Biochemist: The target is bacterial small ribosomal subunit protein bS16: MVKIRLSRFGSTHNPHYRIVVTDVRRPRDGGYIESLGHYDPRKTSETFLKIDAERAAYWIANGAQPTQTARRLLKSQGVKVA

The starting nanobody, numbered sequentially along its chain, is: QVQLVESGGGLVRPGGSLRLSCAASGSGLFLDDEGWYRQAPGKQRELVARIDSADDTDYADSVKGRFTISRDNAKNAVYLQMNSLKPEDTAVYYCNARDLLNPQNEYWGQGTQVTVSS

Folding the sequences together gives this model.
Amino acid sequence: MVKIRLSRFGSTHNPHYRIVVTDVRRPRDGGYIESLGHYDPRKTSETFLKIDAERAAYWIANGAQPTQTARRLLKSQGVKVA
Amino acid sequence: QVQLVESGGGLVRPGGSLRLSCAASGSGLFLDDEGWYRQAPGKQRELVARIDSADDTDYADSVKGRFTISRDNAKNAVYLQMNSLKPEDTAVYYCNARDLLNPQNEYWGQGTQVTVSS
């Protein structure tokens, strides 16, 4: 089962996230298939969130299931998510 | 306008359990990075438990193994299950969350009193 989720990098005080495609059978500790972008909640500019919309659409069309957080970020960037 | 509302506090004897709930009143926002803090009289507010944007959890060492944070996305609610309560857990408990798409916007609840009396 393939998922789209956030994976944390950086410290607890200054968190950075990648938006990643993973297989649920893989460990959480950095094993991902592809990075789709990033989410940096400490930034206040338009660069705090970036998503490769074409790659995200590809994985969604092929059955990847986003978490609720990933879904909301994807939708905010114009990616169609059912 | 978003308002966080805590419930589930009260008086309980040592060894007992309580479940705190936090729900957002209001609509149109995606709240994330949700957590519970507590403050006892004369003490600094401290983190108790948190779920971050990656769904990773953090706990204070003093509550590990006894408290569990959880999230119900369908109900847009966050819970703190508190087991094996001790008198030192007595405090006002606050929930806290951030706006996912405007993360400088942070929200706090009014607090709910938990009293563990021997």
């Amino acid at each position: 089962m393939v998922k789209i989720r956030l994976s944390r990098f950086g410290s607890t005080h200054n968190p950075h996230y990648r938006i990643v495609v993973t297989d649920v059978r893989r460990p959480r500790d950095g094993g991902y298939i592809e990075s789709l972008g990033h989410y940096d909640p400490r930034k206040t500019s338009e660069t705090f969130l970036k998503i490769d919309a074409e790659r995200a659409a590809y994985w969604i069309a092929n059955g990847a299931q986003p978490t609720q957080t990933a879904r909301r970020l994807l939708k905010s960037q114009g990616v169609k998510v059912a | 306008q978003v308002q966080l509302v805590e419930s589930g506090g009260g008086l309980v004897r040592p060894g007992g359990s309580l479940r705190l709930s936090c729900a957002a009143s209001g609509s149109g926002l995606f709240l994330d990075d949700e957590g519970w803090y507590r403050q006892a009289p004369g003490k600094q507010r401290e983190l108790v438990a948190r779920i971050d944007s990656a769904d990773d959890t953090d706990y204070a060492d003093s509550v590990k193994g006894r408290f569990t944070i959880s999230r119900d996305n369908a109900k847009n609610a966050v819970y703190l299950q508190m087991n094996s309560l001790k008198p030192e857990d007595t405090a006002v408990y606050y929930c806290n969350a951030r706006d996912l798409l405007n993360p400088q916007n942070e929200y706090w609840g009014q607090g709910t009193q938990v009293t563990v009396s021997s």

Structural biologist: All structures and binding outcomes here are predictions, with no measurements behind them.

Biochemist: I'm deciding whether to order the F30Q, R50L, L100F variant. Does it bind better or worse than the start?

Structural biologist: Much worse, by prediction, so the start stays. The binder's Phe30 originally rests against target Arg72, while its Leu100 nestles among target Tyr39, Thr69, Arg72 and Leu73. Phenylalanine may fit that spot poorly, but the variant has no reliable pose to check.

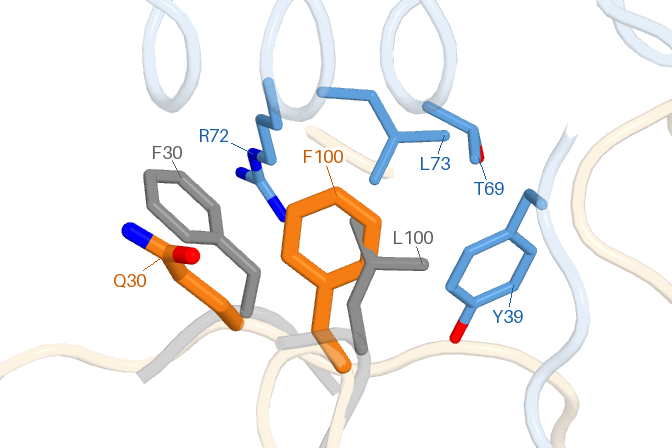
L100F and F30Q are overlaid on the earlier pose, with old side chains gray, new ones orange, and target Tyr39, Thr69, Arg72 and Leu73 blue. Throughout, dashed lines are the polar contacts of just the one model drawn; some don't hold up in repeat predictions, and the text doesn't count them.

Biochemist: If F30W, D56W and D99L were made, would binding suffer?

Structural biologist: Yes, predicted binding suffers badly, and no clear pose emerges. Tryptophan cannot replace the salt bridge from binder Asp56 to target Arg28, which may contribute. Binder Asp99 only grazes target Tyr39 to begin with.

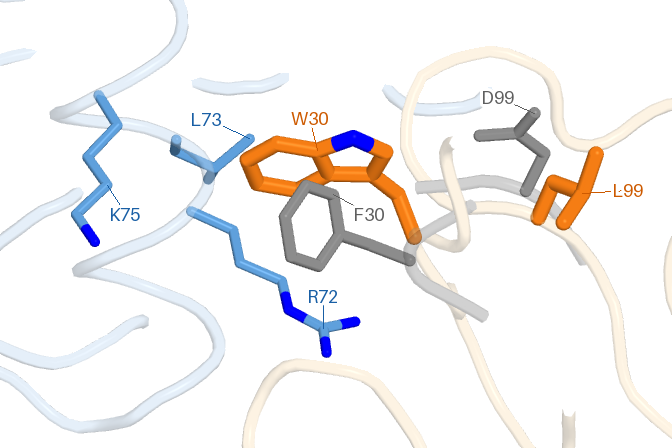
F30W and D99L appear with target Arg72, Leu73 and Lys75.

Biochemist: After D52I, D56V and L100F, does it bind more or less avidly?

Structural biologist: Far less avidly in the prediction, with its placement uncertain. Binder Asp52 and Asp56 pair with target Arg8 and Arg28, respectively, and hydrophobic replacements would forfeit both salt bridges.

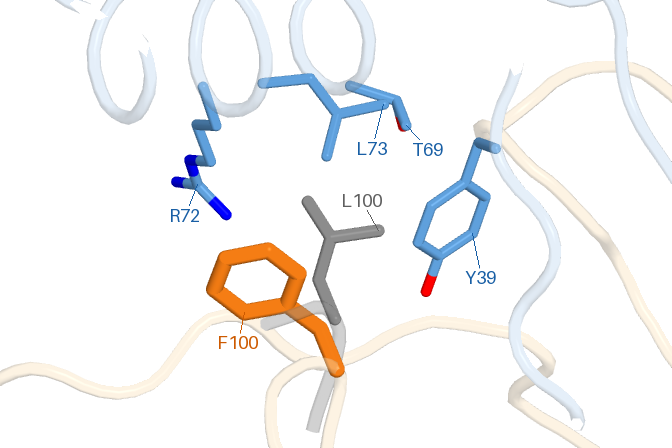
L100F is overlaid on the earlier pose beside target Tyr39, Thr69, Arg72 and Leu73.

Biochemist: Is the D32N, R50L, P103R variant tighter or looser?

Structural biologist: Much looser, as modelled, with no dependable pose. Removing binder Arg50 should ease repulsion from target Arg8, but any benefit seems outweighed. Perhaps a long, charged arginine cannot mimic binder Pro103 lying against target Pro41.

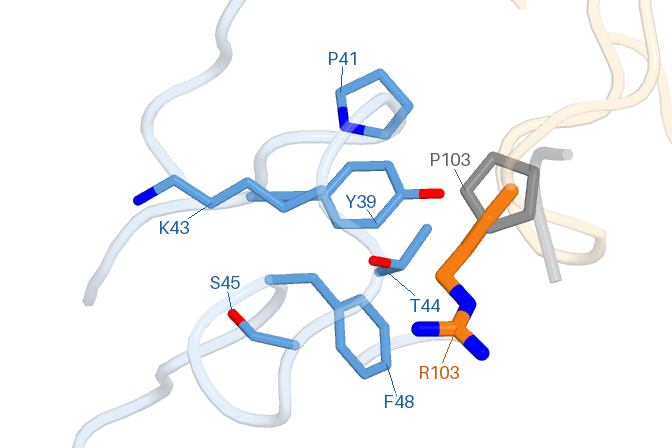
P103R is shown with target Tyr39, Pro41, Lys43 and Phe48.

Biochemist: I'm considering the R50K, D52S, D58N variant. Does it bind the target better or worse than the start?

Structural biologist: Worse; computed binding drops steeply, and the pose is unresolved. Binder Asp52 and Asp58, in CDR2, both form salt bridges with target Arg8. Serine and asparagine remain polar, so the missing charge may be what matters.

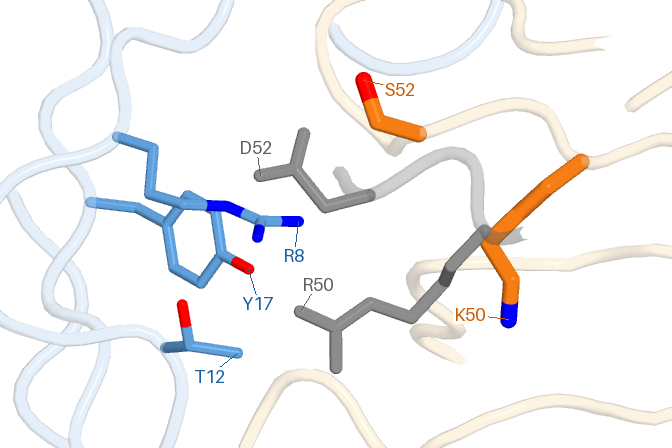
D52S and R50K appear with target Arg8, Thr12 and Tyr17.

Biochemist: Still working from the start, would binding suffer with L29W, D32G and D99E?

Structural biologist: No, predicted binding improves, making this the best design so far. Binder position 29 has no steady contact either way, Gly32 gives up a faint touch on target Thr69, and Glu99 brushes target Tyr39 as aspartate does. Binder Asp58 now packs against target Thr12, but these contacts don't really explain the gain.

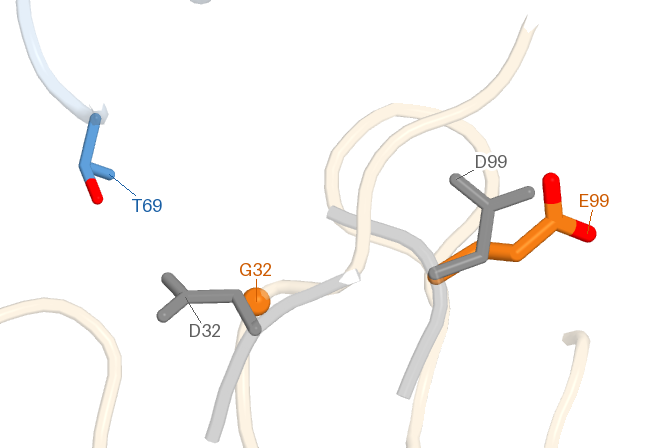
D99E and D32G are shown with target Thr69.

Biochemist: After adding W29V, G32V and N102R to that, does it bind more or less avidly?

Structural biologist: More avidly, the prediction suggests, so this becomes the best design so far. Binder Val32, in CDR1, lightly touches target Tyr39 and Thr69, while positions 29 and 102 still lack steady contacts. The binder's unchanged Arg98 now hydrogen-bonds to target Tyr39, lies against Pro41 and escapes the like charge of Arg42. That may outweigh the packing lost on target Tyr17 and Thr12, though no single mutation can take the credit.

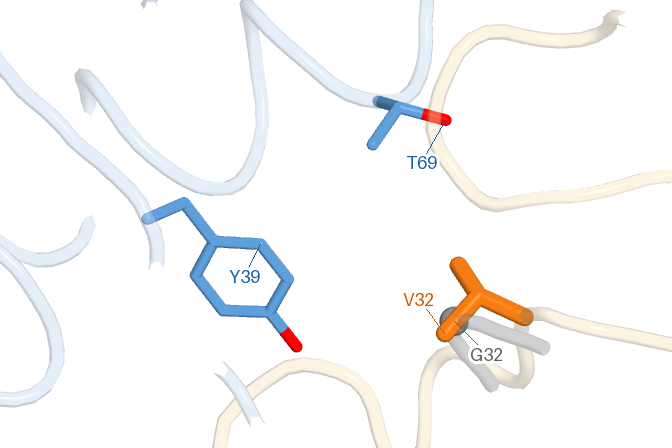
G32V appears beside target Tyr39 and Thr69.

Biochemist: Relative to that design, is the D52W, A54T, R98L variant tighter or looser?

Structural biologist: Far looser, as computed. Binder Trp52 spreads over target Arg8, Thr12 and Pro15, and binder Thr54 adds contact with that same arginine. However, the salt bridges from binder positions 52 and 56 disappear, and Leu98 loses the hydrogen bond to target Tyr39. Extra packing apparently cannot repay those polar losses.

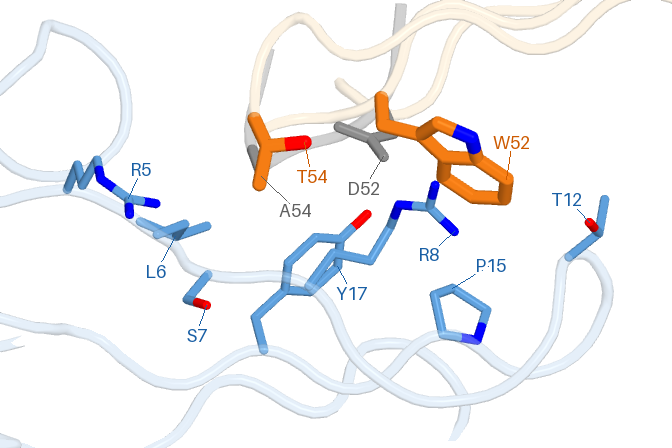
A54T and D52W appear with target Leu6, Arg8, Thr12, Pro15 and Tyr17.

Biochemist: Suppose I order F30I, S53I and E99D instead. Better or worse?

Structural biologist: Much worse, by prediction. Binder Phe30 covers Gln68, Thr69 and Arg72 on the target helix, whereas isoleucine reaches only Arg72. Binder Ile53 gains contacts with target Tyr39 and Pro41, but the pose shifts, and binder Asp58 and Arg98 lose their partners. Those losses plausibly outweigh the gains. Binder position 99 stays marginal.

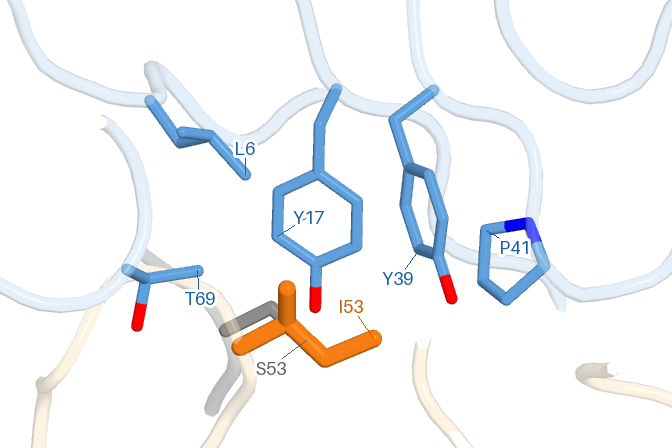
S53I is shown with target Tyr17, Tyr39, Pro41 and Thr69.

Biochemist: Would binding suffer with V29Y, R98Y and L101E?

Structural biologist: Yes, modelled binding suffers greatly. Binder Tyr98 leans on target Arg42 instead of engaging Tyr39 and Pro41. Binder Leu101 packs against target Arg72 and Ser76, which glutamate only skims, suggesting that nonpolar contact serves better there, even beside an arginine.

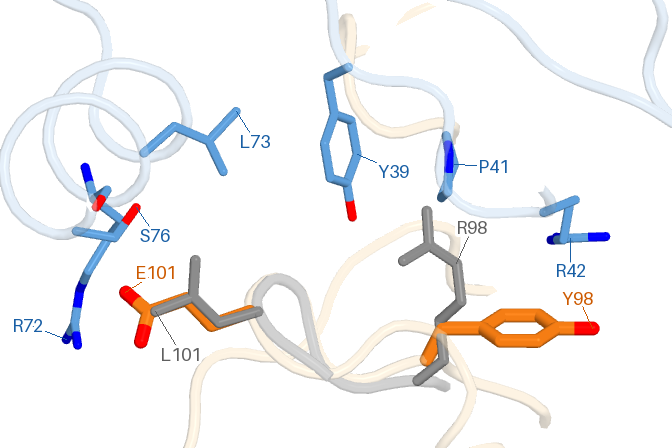
L101E and R98Y appear with target Tyr39, Pro41, Arg42, Arg72 and Ser76.

Biochemist: After D58N, R98V and E99K, is binding more or less avid?

Structural biologist: Far less avid, in the prediction, with no trustworthy pose. Binder Asn58 lacks the charge to pair with target Arg8, and the binder's Val98 side chain cannot hydrogen-bond to target Tyr39. The charge reversal at binder position 99 could also contribute.

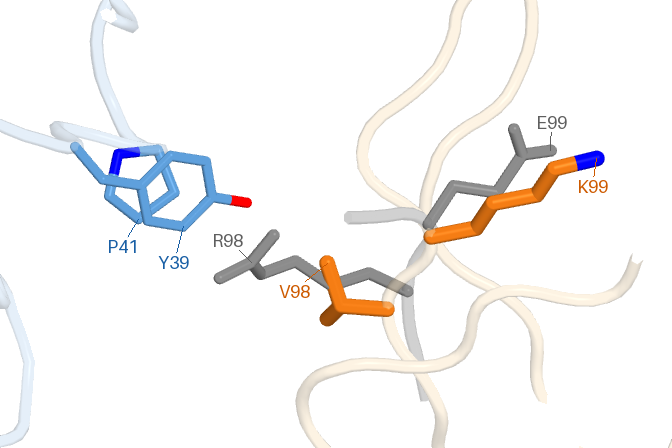
R98V and E99K are overlaid on the earlier pose near target Tyr39 and Pro41.

Biochemist: Is the R50D, D52N, S53G variant tighter or looser than the best design so far?

Structural biologist: Much looser in the prediction, and its placement is unclear. An acid near target Arg8 sounds attractive, but binder Arg50 also hydrogen-bonds to the backbone of target Thr12. The other mutations would remove a salt bridge to target Arg8 and side-chain packing on Tyr17.

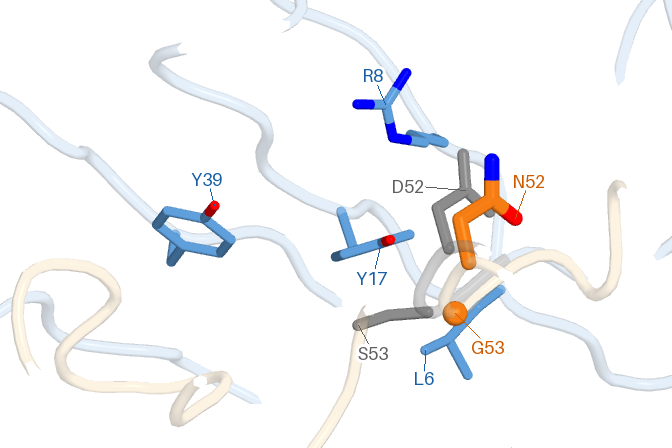
S53G and D52N appear with target Leu6, Arg8, Tyr17 and Tyr39.

Biochemist: Does the G28A, R98T, E99G variant bind better or worse?

Structural biologist: Worse; expected binding falls sharply, without a settled pose. Binder Gly28 and Glu99 hardly touch the target, although exchanging glycines can alter loop flexibility. Threonine is probably too short to reach target Tyr39 as binder Arg98 does.

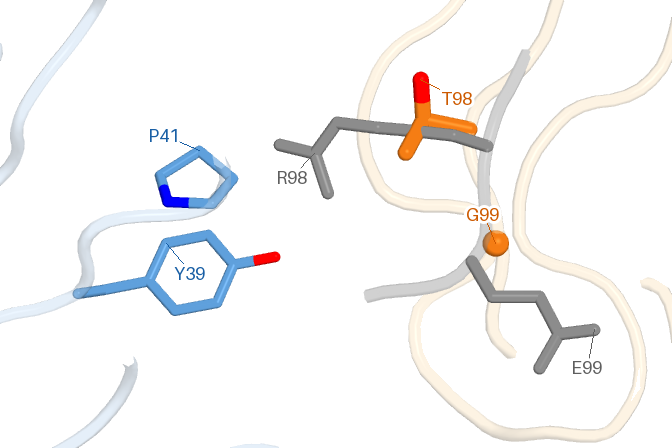
R98T and E99G are overlaid on the earlier pose beside target Tyr39 and Pro41.

Biochemist: If D55Y, R98M and L100I were made, would binding suffer?

Structural biologist: Yes, severely, according to the prediction, which leaves the pose uncertain. Methionine keeps much of binder Arg98's length but lacks its hydrogen-bonding tip. Isoleucine branches closer to the backbone than binder Leu100, possibly disturbing its backbone hydrogen bond with target Tyr39. Binder Asp55 has only a glancing contact with target Thr69 to lose.

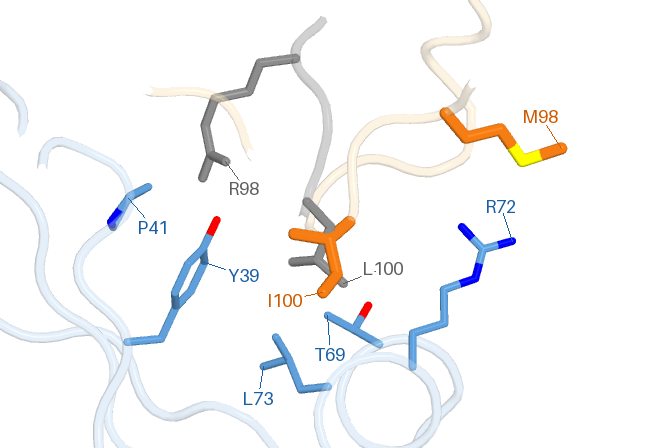
L100I and R98M appear with target Tyr39, Pro41, Thr69, Arg72 and Leu73.

Biochemist: With R50Y, A54Y and D58Q, does it bind more or less avidly?

Structural biologist: Far less avidly, as computed, with no convincing pose. Binder Ala54 sits against Leu6, Ser7 and Tyr17 on the target's strands, where tyrosine may be too bulky. Binder Gln58 would also surrender a salt bridge to target Arg8.

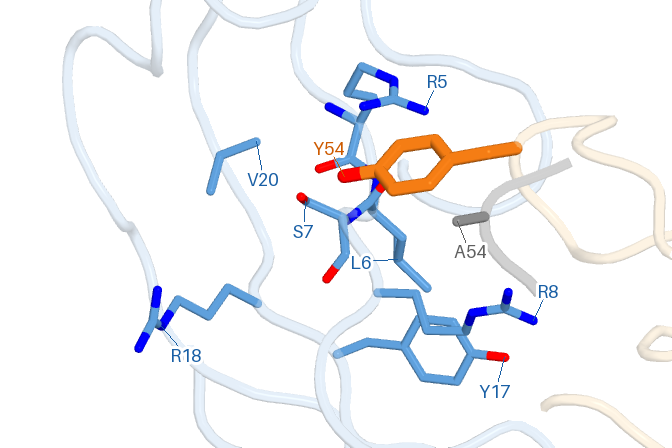
A54Y is overlaid on the earlier pose with target Leu6, Ser7, Arg8 and Tyr17.

Biochemist: Is the G28S, V32Q, P103M variant tighter or looser?

Structural biologist: Much looser, by prediction, and it cannot be placed reliably. Binder Pro103 rests against target Pro41 and Phe48, and flexible methionine may not hold CDR3 in the same shape. Binder Gly28 and Val32 make only faint contacts, but their replacements could matter too.

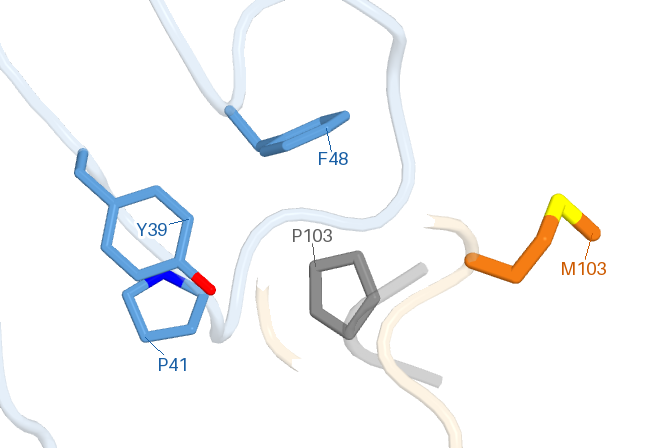
P103M is overlaid on the earlier pose near target Tyr39, Pro41 and Phe48.

Biochemist: Which design comes out best overall?

Structural biologist: The one carrying L29V, D32V, D99E and N102R, predicted to bind far better than the start: QVQLVESGGGLVRPGGSLRLSCAASGSGVFLVDEGWYRQAPGKQRELVARIDSADDTDYADSVKGRFTISRDNAKNAVYLQMNSLKPEDTAVYYCNARELLRPQNEYWGQGTQVTVSS

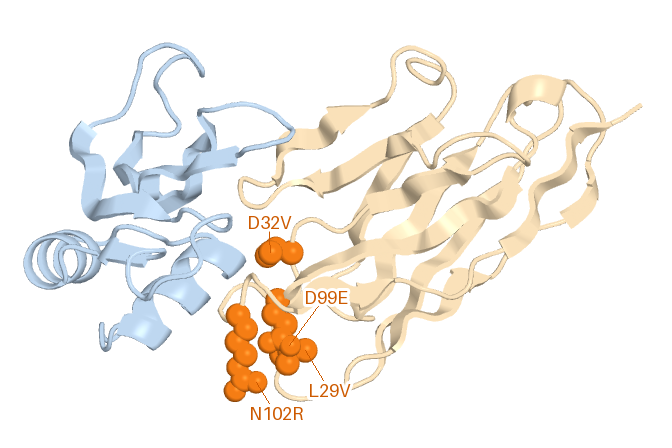
The whole complex shows the target in pale blue and the binder in pale orange, with side chains that differ from the start as orange spheres.

Biochemist: So what does this target want from a binder?

Structural biologist: In CDR2, the predictions favor acids: Asp52 and Asp58 for target Arg8, and Asp56 for target Arg28. Beside them, the binder's small Ser53 and Ala54 fit against the target's strands.

The target helix is met by the binder's aromatic Phe30, aliphatic Leu100 and Leu101, and hydrogen-bonding framework Asn73. In CDR3, Arg98 supplies a long polar side chain for target Tyr39, and Pro103 a compact ring for target Pro41 and Phe48.

The predictions disfavor variants that neutralize those acids, enlarge the small CDR2 residues or replace the main packing residues or Arg98, although the mutations come in groups, so each preference is an inference. The predicted gains come from changing residues with little or no direct contact while keeping the central ones.